Engineer: The target is a bacterial acylphosphatase: MSGARRVRVRGTVQGVFYRQWTADRARALGVSGWVRNDPDGSVEALLEGESSALDVMISEMRRGPDGARVDRLDSEDAAAERTTGFEVRH

The starting nanobody is: QVQLVESGGGLVQAGGSLRLSCAASGFTLSNGVTAWFRRAPGKEREFVAAIIWSVGETFYTDSVKGRFTISRDHAKNTVSLQMNSLRPEDTAVYYCATFLYSPSFAYWGQGTRVTVSA

Computed backbone of the complex, before any changes:
């Protein structure tokens, strides 16, 4: 079952390659969507795909890459944007 | 030096079983997530199952729930996929991948072919 989730990640998550790492993991898991840095220091993402792949993706994002510290991840169901591929937004 | 090797693929009749194995050499699987993907002829690669090594939590795509079981073996540094009640639509090349946390690398195996005849 395909679906979409909106995610906000807080902590030391900007300037540590979090967006590119997120895109790489999403593409590997078959998850589409986008990720961006927000002015408040958080990272925001839309994730679309098969529900179990989204669960794995969110688990990955909660841990993050080396150099990042994820203090909090909030996730909620979202309307599909019918994205293809995974985009790093600036 | 770093390698993932899948094994256990083959030809099986519908209703049968196969057990795939993914063995890591040159690193341990314990610092990451190991997943199985498959690619059927003419289709894109799709997620099948995953296990978060540290806590043992498992994930399955809906079409395989109740039929496939992913498991880990700490002593052998392997992850397995037990595939029961196989159907022709399970025919695909199955790939093992591991997503390490530190360093943040993804490693992929070469794939093992599973053919399920009607």
């Amino acid at each position: 079952m395909s679906g979409a989730r909106r995610v906000r990640v807080r902590g030391t998550v900007q300037g540590v390659f979090y967006r590119q790492w997120t895109a790489d993991r999403a593409r590997a898991l078959g998850v589409s969507g986008w990720v961006r840095n927000d002015p408040d220091g958080s990272v925001e993402a839309l994730l679309e795909g098969e529900s179990s792949a989204l669960d794995v993706m969110i688990s990955e994002m909660r841990r993050g890459p080396d150099g990042a510290r994820v203090d909090r991840l909030d996730s909620e169901d979202a309307a599909a944007e019918r994205t293809t591929g995974f985009e790093v937004r600036h | 030096q770093v390698q993932l090797v899948e094994s256990g693929g083959g030809l099986v009749q519908a209703g049968g079983s196969l057990r795939l194995s993914c063995a890591a050499s040159g690193f341990t699987l314990s610092n990451g997530v190991t997943a199985w993907f498959r690619r059927a002829p003419g289709k894109e690669r799709e997620f099948v199952a995953a296990i978060i090594w540290s806590v043992g939590e498992t994930f399955y795509t809906d079409s395989v729930k109740g039929r496939f079981t992913i498991s880990r073996d700490h002593a052998k540094n392997t992850v397995s996929l037990q595939m029961n009640s196989l159907r022709p639509e399970d025919t695909a090349v199955y790939y093992c991948a591991t997503f390490l946390y530190s360093p943040s690398f993804a490693y992929w195996g070469q794939g093992t072919r599973v053919t399920v005849s009607a």

Analyst: All structures and outcomes here are computed by a prediction model, not measured, and real binding may differ.

Engineer: What does F99D+F105Q do? In the binder's CDR3, Phe99 rests against the target's Arg25, Ala28 and Leu29, while Phe105 only grazes Arg25.

Analyst: It gives a large predicted loss, with no reliable placement on the target, so the starting design remains the parent. A charged aspartate probably suits the nonpolar Ala28 and Leu29 poorly, though its effect cannot be separated from that of F105Q.

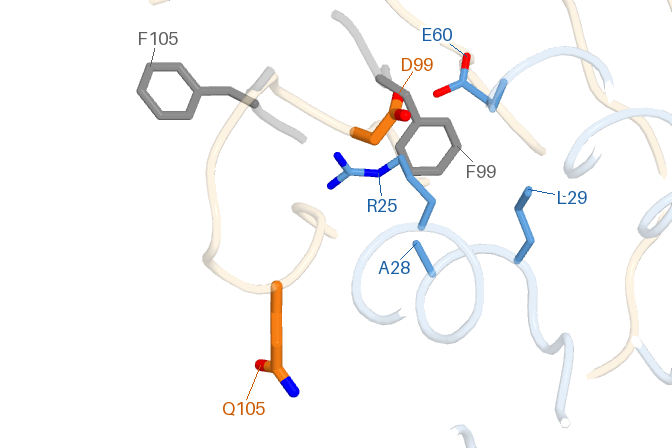
F99D+F105Q near target Arg25, Ala28 and Leu29, with old side chains gray, new ones orange and target residues blue. The close-ups each come from a single predicted structure, whose polar contacts are dashed; some don't hold up in repeat predictions, and the text doesn't count them.

Engineer: And S104I? Ser104 in CDR3 makes only faint contact with the target's Trp21, Arg25, Pro65 and Asp66.

Analyst: The prediction is essentially unchanged, and the substitution is not kept. Ile104 lies against target Trp21 and Pro65, and binder Tyr101 gains packing and a hydrogen bond with target Glu60. These contacts look favorable and do not explain the lack of benefit.

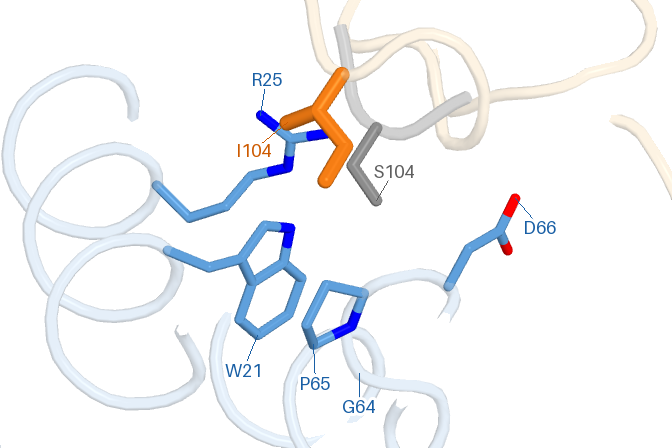
S104I with target Trp21, Arg25, Pro65 and Asp66.

Engineer: Phe59 in CDR2 sits against target Asp55 and Val56. How does F59W fare?

Analyst: The predicted loss is large, and the mutant has no dependable binding position. Tryptophan is still aromatic, so its larger ring system may simply fit this stretch of target helix badly.

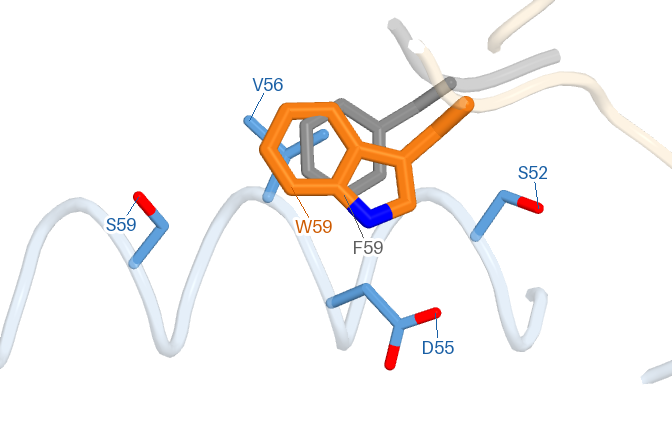
F59W beside target Ser52, Asp55, Val56 and Ser59.

Engineer: What about S54Q, at a CDR2 serine with no consistent target contact?

Analyst: It comes out level with the parent and is not carried forward. Gln54 finds no lasting partner either, which probably explains the indifference. Binder Tyr101 again packs and hydrogen bonds with target Glu60, without evident benefit.

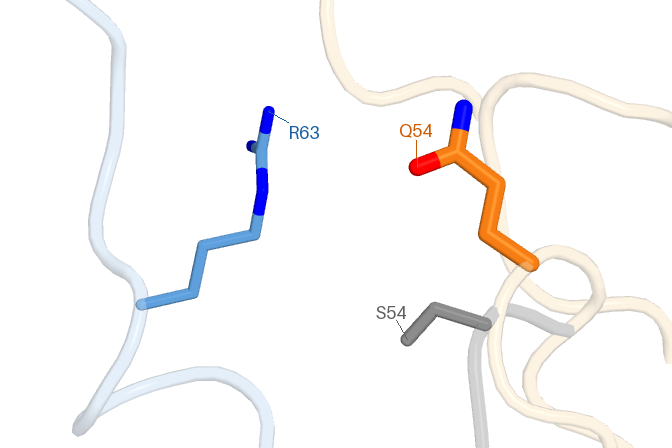
S54Q with target Arg63.

Engineer: How about F99T+S104I? It replaces the ring lying on target Arg25, Ala28 and Leu29, along with the serine that brushes Trp21 and its neighbors.

Analyst: This is a large predicted loss, with no trustworthy complex. Since S104I alone is neutral, F99T is the likely cause. Threonine may be too short and polar to cover the patch that phenylalanine occupies.

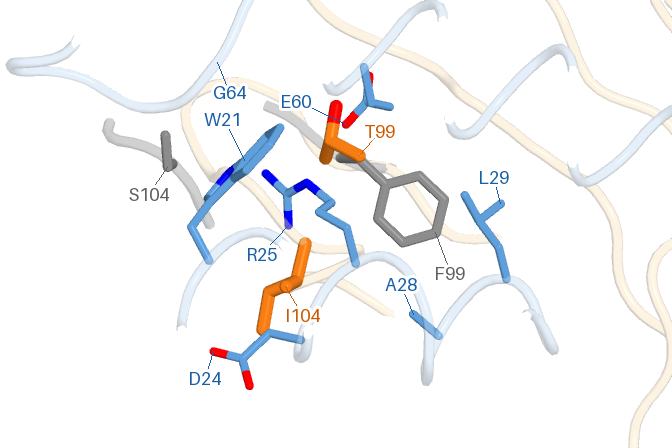
F99T+S104I laid onto the parent's pose, near target Trp21, Arg25, Ala28 and Leu29.

Engineer: Take V33D+F99M. Val33 in CDR1 lightly touches target Val56 and Glu60, and Phe99 covers Arg25, Ala28 and Leu29.

Analyst: The pair brings a large predicted loss and cannot be placed with confidence. Asp33 would put a negative charge near target Glu60, so repulsion is plausible, but this mutant does not separate the two substitutions.

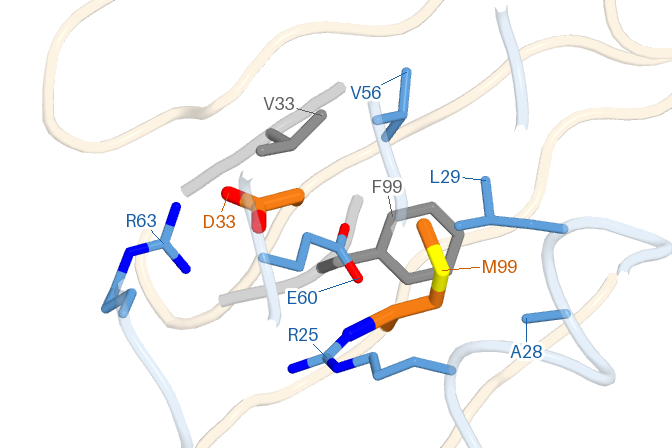
V33D+F99M among target Arg25, Leu29, Val56 and Glu60.

Engineer: What happens with A50Y+Y101K? Ala50 in CDR2 just reaches target Val56, and Tyr101 in CDR3 lies against target Arg63.

Analyst: A large loss is predicted, and the binding position becomes uncertain. Tyrosine may crowd Val56, while lysine replaces a ring with a positive charge beside the positive Arg63. Either could be responsible.

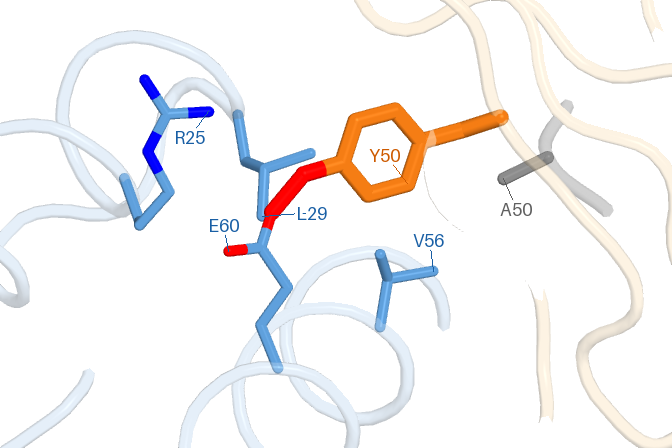
A50Y with target Arg25, Leu29, Val56 and Glu60.

Engineer: And P103M+A106E, both in CDR3? Pro103 skims target Asp66, and Ala106 skims target Arg25.

Analyst: That is a predicted loss, so the parent stays. Met103 packs against target Phe17 and Pro65, and Glu106 grazes Asp24 and Ala28, but binder Ser102 loses its hydrogen bond to Asp66. Placing glutamate near the acidic Asp24 may cost more than the new packing returns.

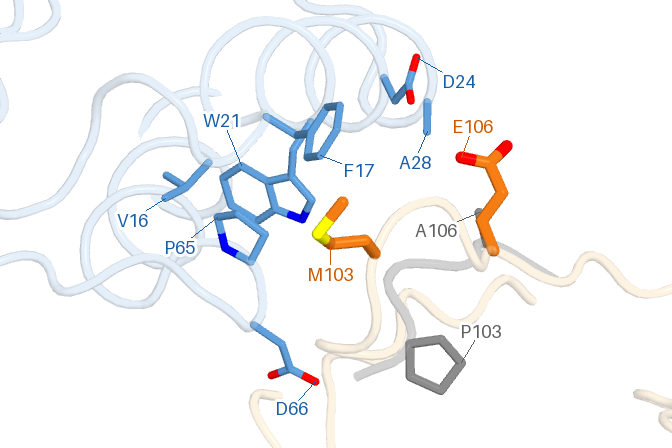
P103M+A106E, with the parent laid onto the mutant's pose, near target Phe17, Asp24, Ala28 and Pro65.

Engineer: What does F59L do to the binder's ring contact with target Asp55 and Val56?

Analyst: It causes a large predicted loss, leaving no reliable complex. Leucine is nonpolar too, so hydrophobicity alone seems insufficient. Together with F59W, this suggests that the site depends on phenylalanine's particular size and flat shape.

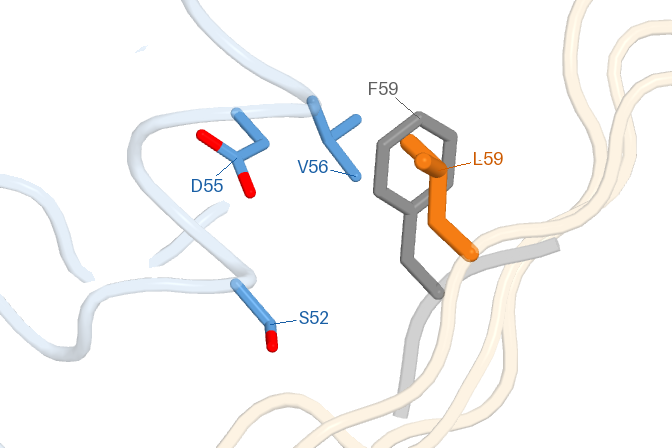
F59L beside target Ser52, Asp55 and Val56.

Engineer: Consider F99M+A106P. Phe99 contacts target Arg25, Ala28 and Leu29, while Ala106 hardly reaches Arg25.

Analyst: This is a predicted gain, and the mutant becomes the parent. Met99 packs against Ala28 and Leu29 and forms a backbone hydrogen bond with Arg25, while Pro106 settles on Ala28. Binder Tyr101 gains packing and a hydrogen bond with target Glu60, and Ser102 loses its bond to target Asp66.

Flexible methionine may preserve the nonpolar cover while proline steadies the loop, though neither can be credited alone. Since methionine is acceptable here, V33D looks more suspect in the earlier pair.

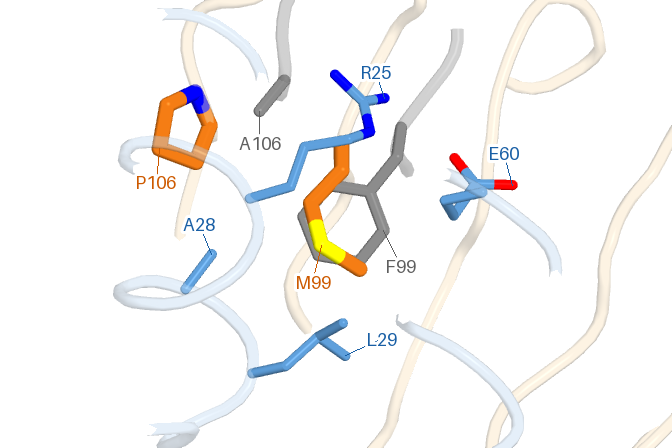
F99M+A106P with target Arg25, Ala28, Leu29 and Glu60.

Engineer: On that parent, what about A50I+E57S in CDR2? Ala50 has marginal contact with target Val56, as Glu57 does with target Ser59.

Analyst: The result is a large predicted loss with no settled placement. Branched isoleucine may need more room than there is beside Val56, although removing the glutamate could also matter.

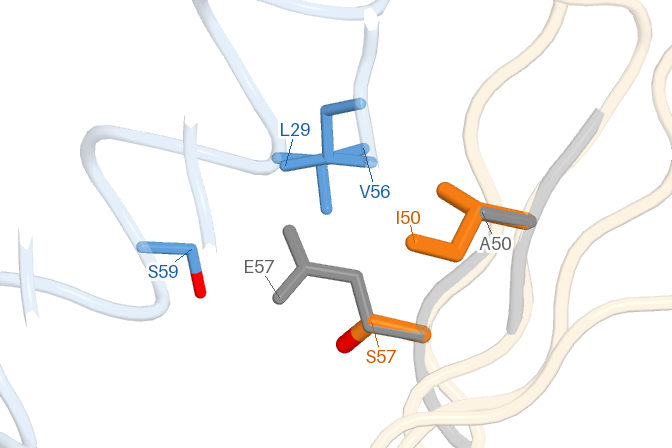
A50I+E57S laid onto the parent's pose, near target Leu29, Val56 and Ser59.

Engineer: How does V33T+P103R fare? In this parent, Val33 rests on target Glu60 and Pro103 has no stable contact.

Analyst: It yields a predicted gain, and both substitutions are carried forward. Thr33 hydrogen bonds to Glu60, and Arg103 makes a backbone hydrogen bond with target Arg25. Threonine is about valine's size but offers the carboxylate a hydroxyl, which plausibly helps, though its share is not isolated.

The surroundings shift too. Binder Ala50 now packs against target Val56, and Met99 trades packing on target Ala28 for Arg25. Binder Asp62 comes close to the like-charged target Glu50, and the hydrogen bonds from binder Tyr60 to target Ser52 and from binder Tyr101 to Glu60 disappear.

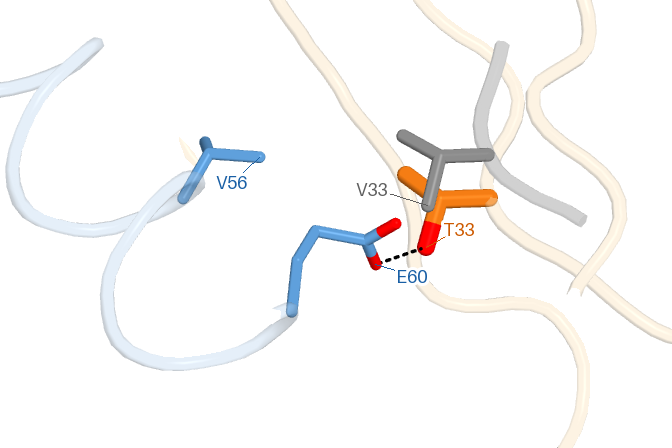
V33T with target Val56 and Glu60.

Engineer: What of F59M+Y101T? Phe59 lies on target Asp55 and Val56. Tyr101 lies on target Arg63 and shares a backbone-to-backbone hydrogen bond with Asp66.

Analyst: The predicted loss is large, and no convincing complex emerges. Two aromatic contacts go at once. The other substitutions at binder position 59 make F59M a likely contributor, and threonine may also be too short to cover Arg63.

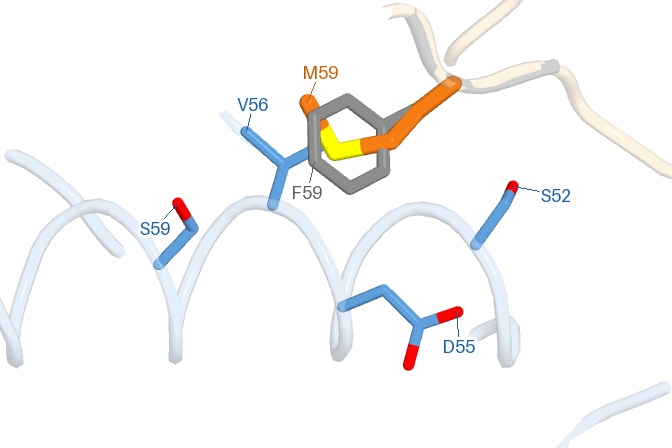
F59M laid onto the parent's pose, beside target Ser52, Asp55, Val56 and Ser59.

Engineer: And M99Q+R103F? Met99 touches target Arg25 and Leu29, and Arg103 has its backbone hydrogen bond with Arg25.

Analyst: This mutant shows a large predicted loss and has no dependable placement. Glutamine is close to methionine in length, but its polar amide probably suits Leu29 less well. Phenylalanine at 103 might separately disturb the loop.

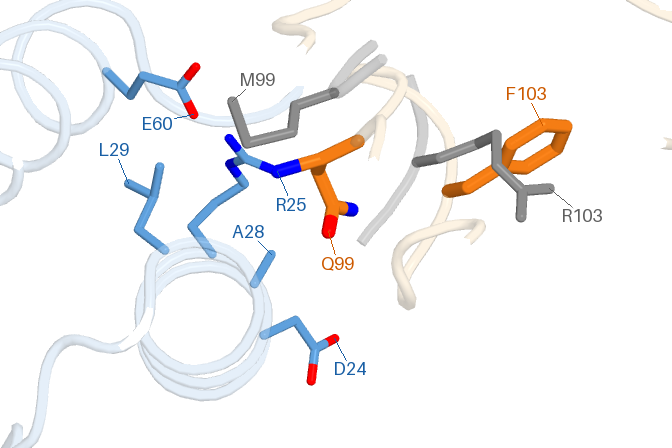
M99Q+R103F near target Asp24, Arg25, Ala28 and Leu29.

Engineer: F59W+M99R changes the binder's contact with target Asp55 and Val56, and also that with Arg25 and Leu29. What follows?

Analyst: A large predicted loss follows, with the binding position unresolved. F59W is already damaging alone in the starting design, so this says little about arginine, although a positive charge beside target Arg25 is probably unwelcome.

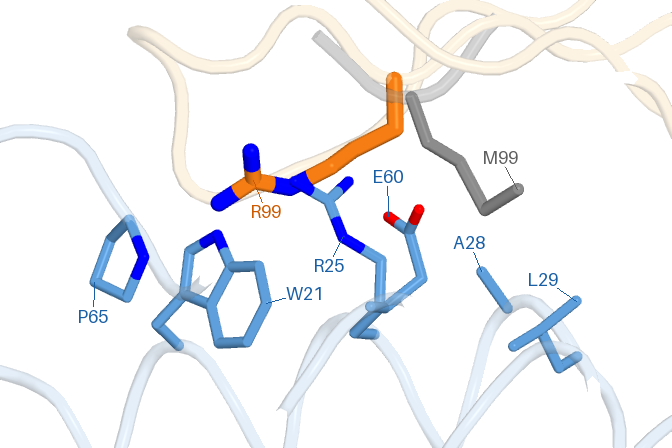
M99R laid onto the parent's pose, near target Trp21, Arg25, Ala28 and Leu29.

Engineer: Binder Phe105 now rests against target Asp24. What does F105G do?

Analyst: It gives a predicted loss and is dropped. Gly105 has no lasting contact, binder Ser104 comes off Asp24, and Arg103 loses its backbone bond with target Arg25. In exchange, Met99 packs against target Ala28, Arg103 meets target Phe17, and Leu100 gains a backbone hydrogen bond with target Trp21. Glycine probably loosens CDR3 as well as removing the ring's contact surface.

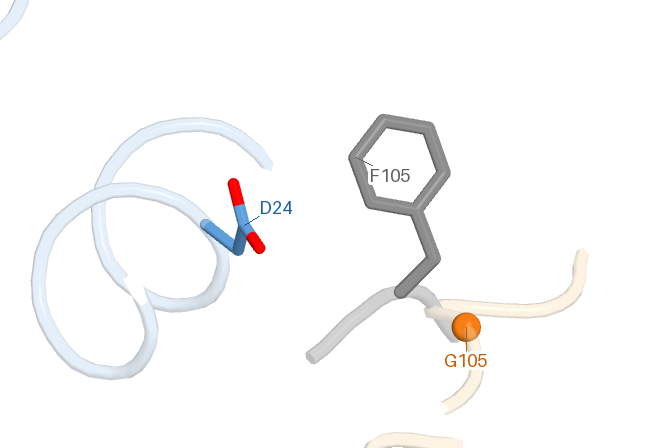
F105G beside target Asp24.

Engineer: How about E57Q+M99D? Glu57 only brushes target Ser59, whereas Met99 sits on target Arg25 and Leu29.

Analyst: The prediction is a large loss, without a credible complex. Aspartate might seem a partner for Arg25, but it is short and would bring charge against Leu29. That reading fits the earlier F99D mutant, though both carry a second substitution.

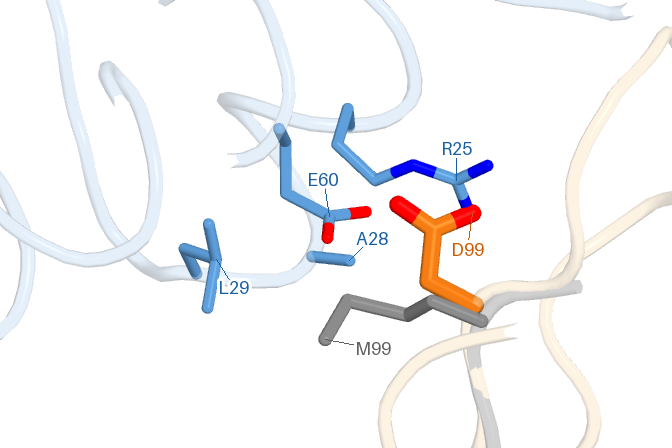
M99D laid onto the parent's pose, with target Arg25, Ala28, Leu29 and Glu60.

Engineer: What about W53F? Trp53 in CDR2 makes no consistent contact with the target.

Analyst: A gain is predicted, and this mutant becomes the parent. Phe53 has no consistent target contact either, so the contacts do not explain the improvement.

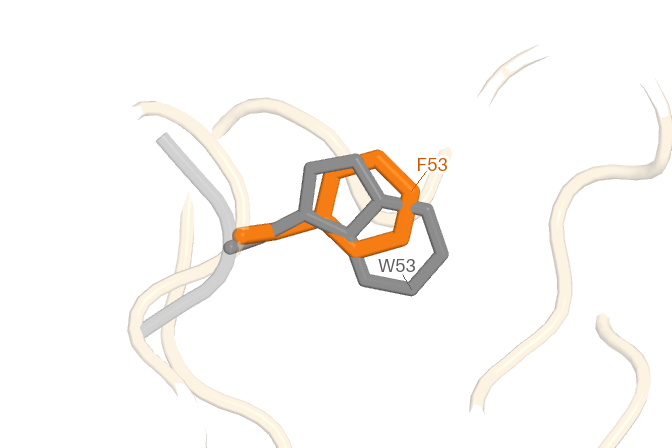
W53F, with no target residue close enough to be drawn.

Engineer: And A50L+P106K? Ala50 is packed against target Val56, and Pro106 against target Ala28.

Analyst: It produces a large predicted loss with no reliable placement, so the parent stands. Leucine may overfill the space beside Val56, while lysine gives up proline's rigidity and puts a charge by Ala28. Their effects cannot be separated.

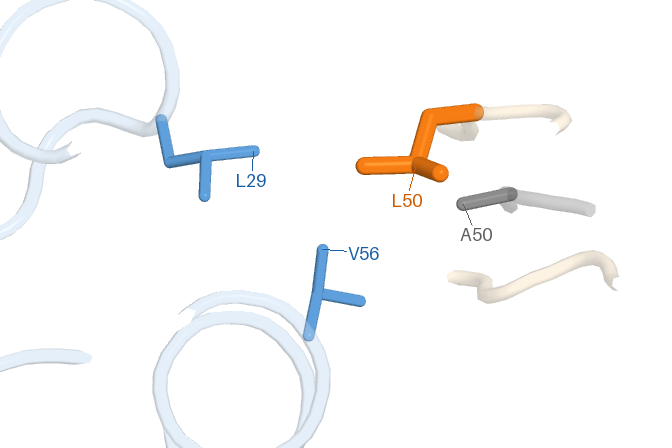
A50L with target Leu29 and Val56.

Engineer: Which design is best overall?

Analyst: The one carrying V33T+W53F+F99M+P103R+A106P, a large predicted gain over the start, with a confidently modelled interface. Its sequence is: QVQLVESGGGLVQAGGSLRLSCAASGFTLSNGTTAWFRRAPGKEREFVAAIIFSVGETFYTDSVKGRFTISRDHAKNTVSLQMNSLRPEDTAVYYCATMLYSRSFPYWGQGTRVTVSA

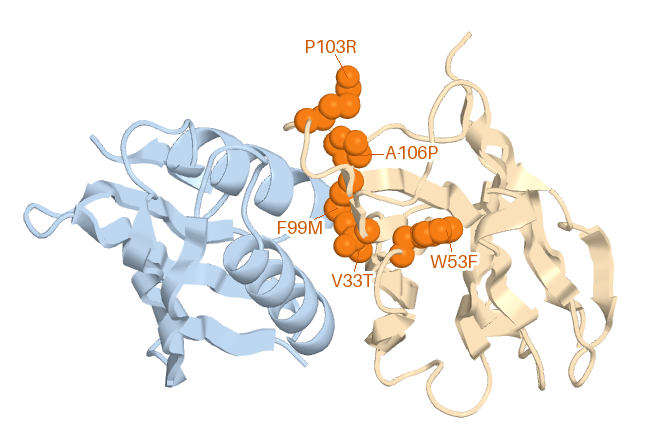
The whole final complex, with the target pale blue, the binder pale orange and the side chains that differ from the start as orange spheres.

Engineer: What does this target want from a binder?

Analyst: The predictions favor closely fitted nonpolar contacts on two helical stretches, with hydrogen bonds around them. On the target helix bearing Asp55 and Val56, the clearest preference is for binder Phe59, since tryptophan or leucine alone brings a large predicted loss. Nearby, the favored design has a small Ala50 against Val56 and a Thr33 hydroxyl for target Glu60.

On the target helix running from Trp21 to Leu29, the predictions favor a sizeable nonpolar residue at binder position 99, either phenylalanine or methionine accompanied by Pro106. Binder Ser104 and Phe105 cover target Asp24, Leu100 and Arg103 supply backbone hydrogen bonds, and Tyr101 reaches across to target Arg63 and Asp66.

The framework also takes part, though no mutant probes it. Binder Phe37 meets target Leu29, and Phe47 meets target Ser52, Ala53 and Val56. Binder Arg45 hydrogen bonds to the backbone of target Ala28, and Thr61 to target Glu50.

The predictions argue against replacing Phe59 or cutting Phe105 down to glycine. They also disfavor bulk at binder position 50, polar or charged residues at 99, an acid at 33, charge at 106 and loss of the ring at 101, although those lessons come from paired substitutions and are less certain.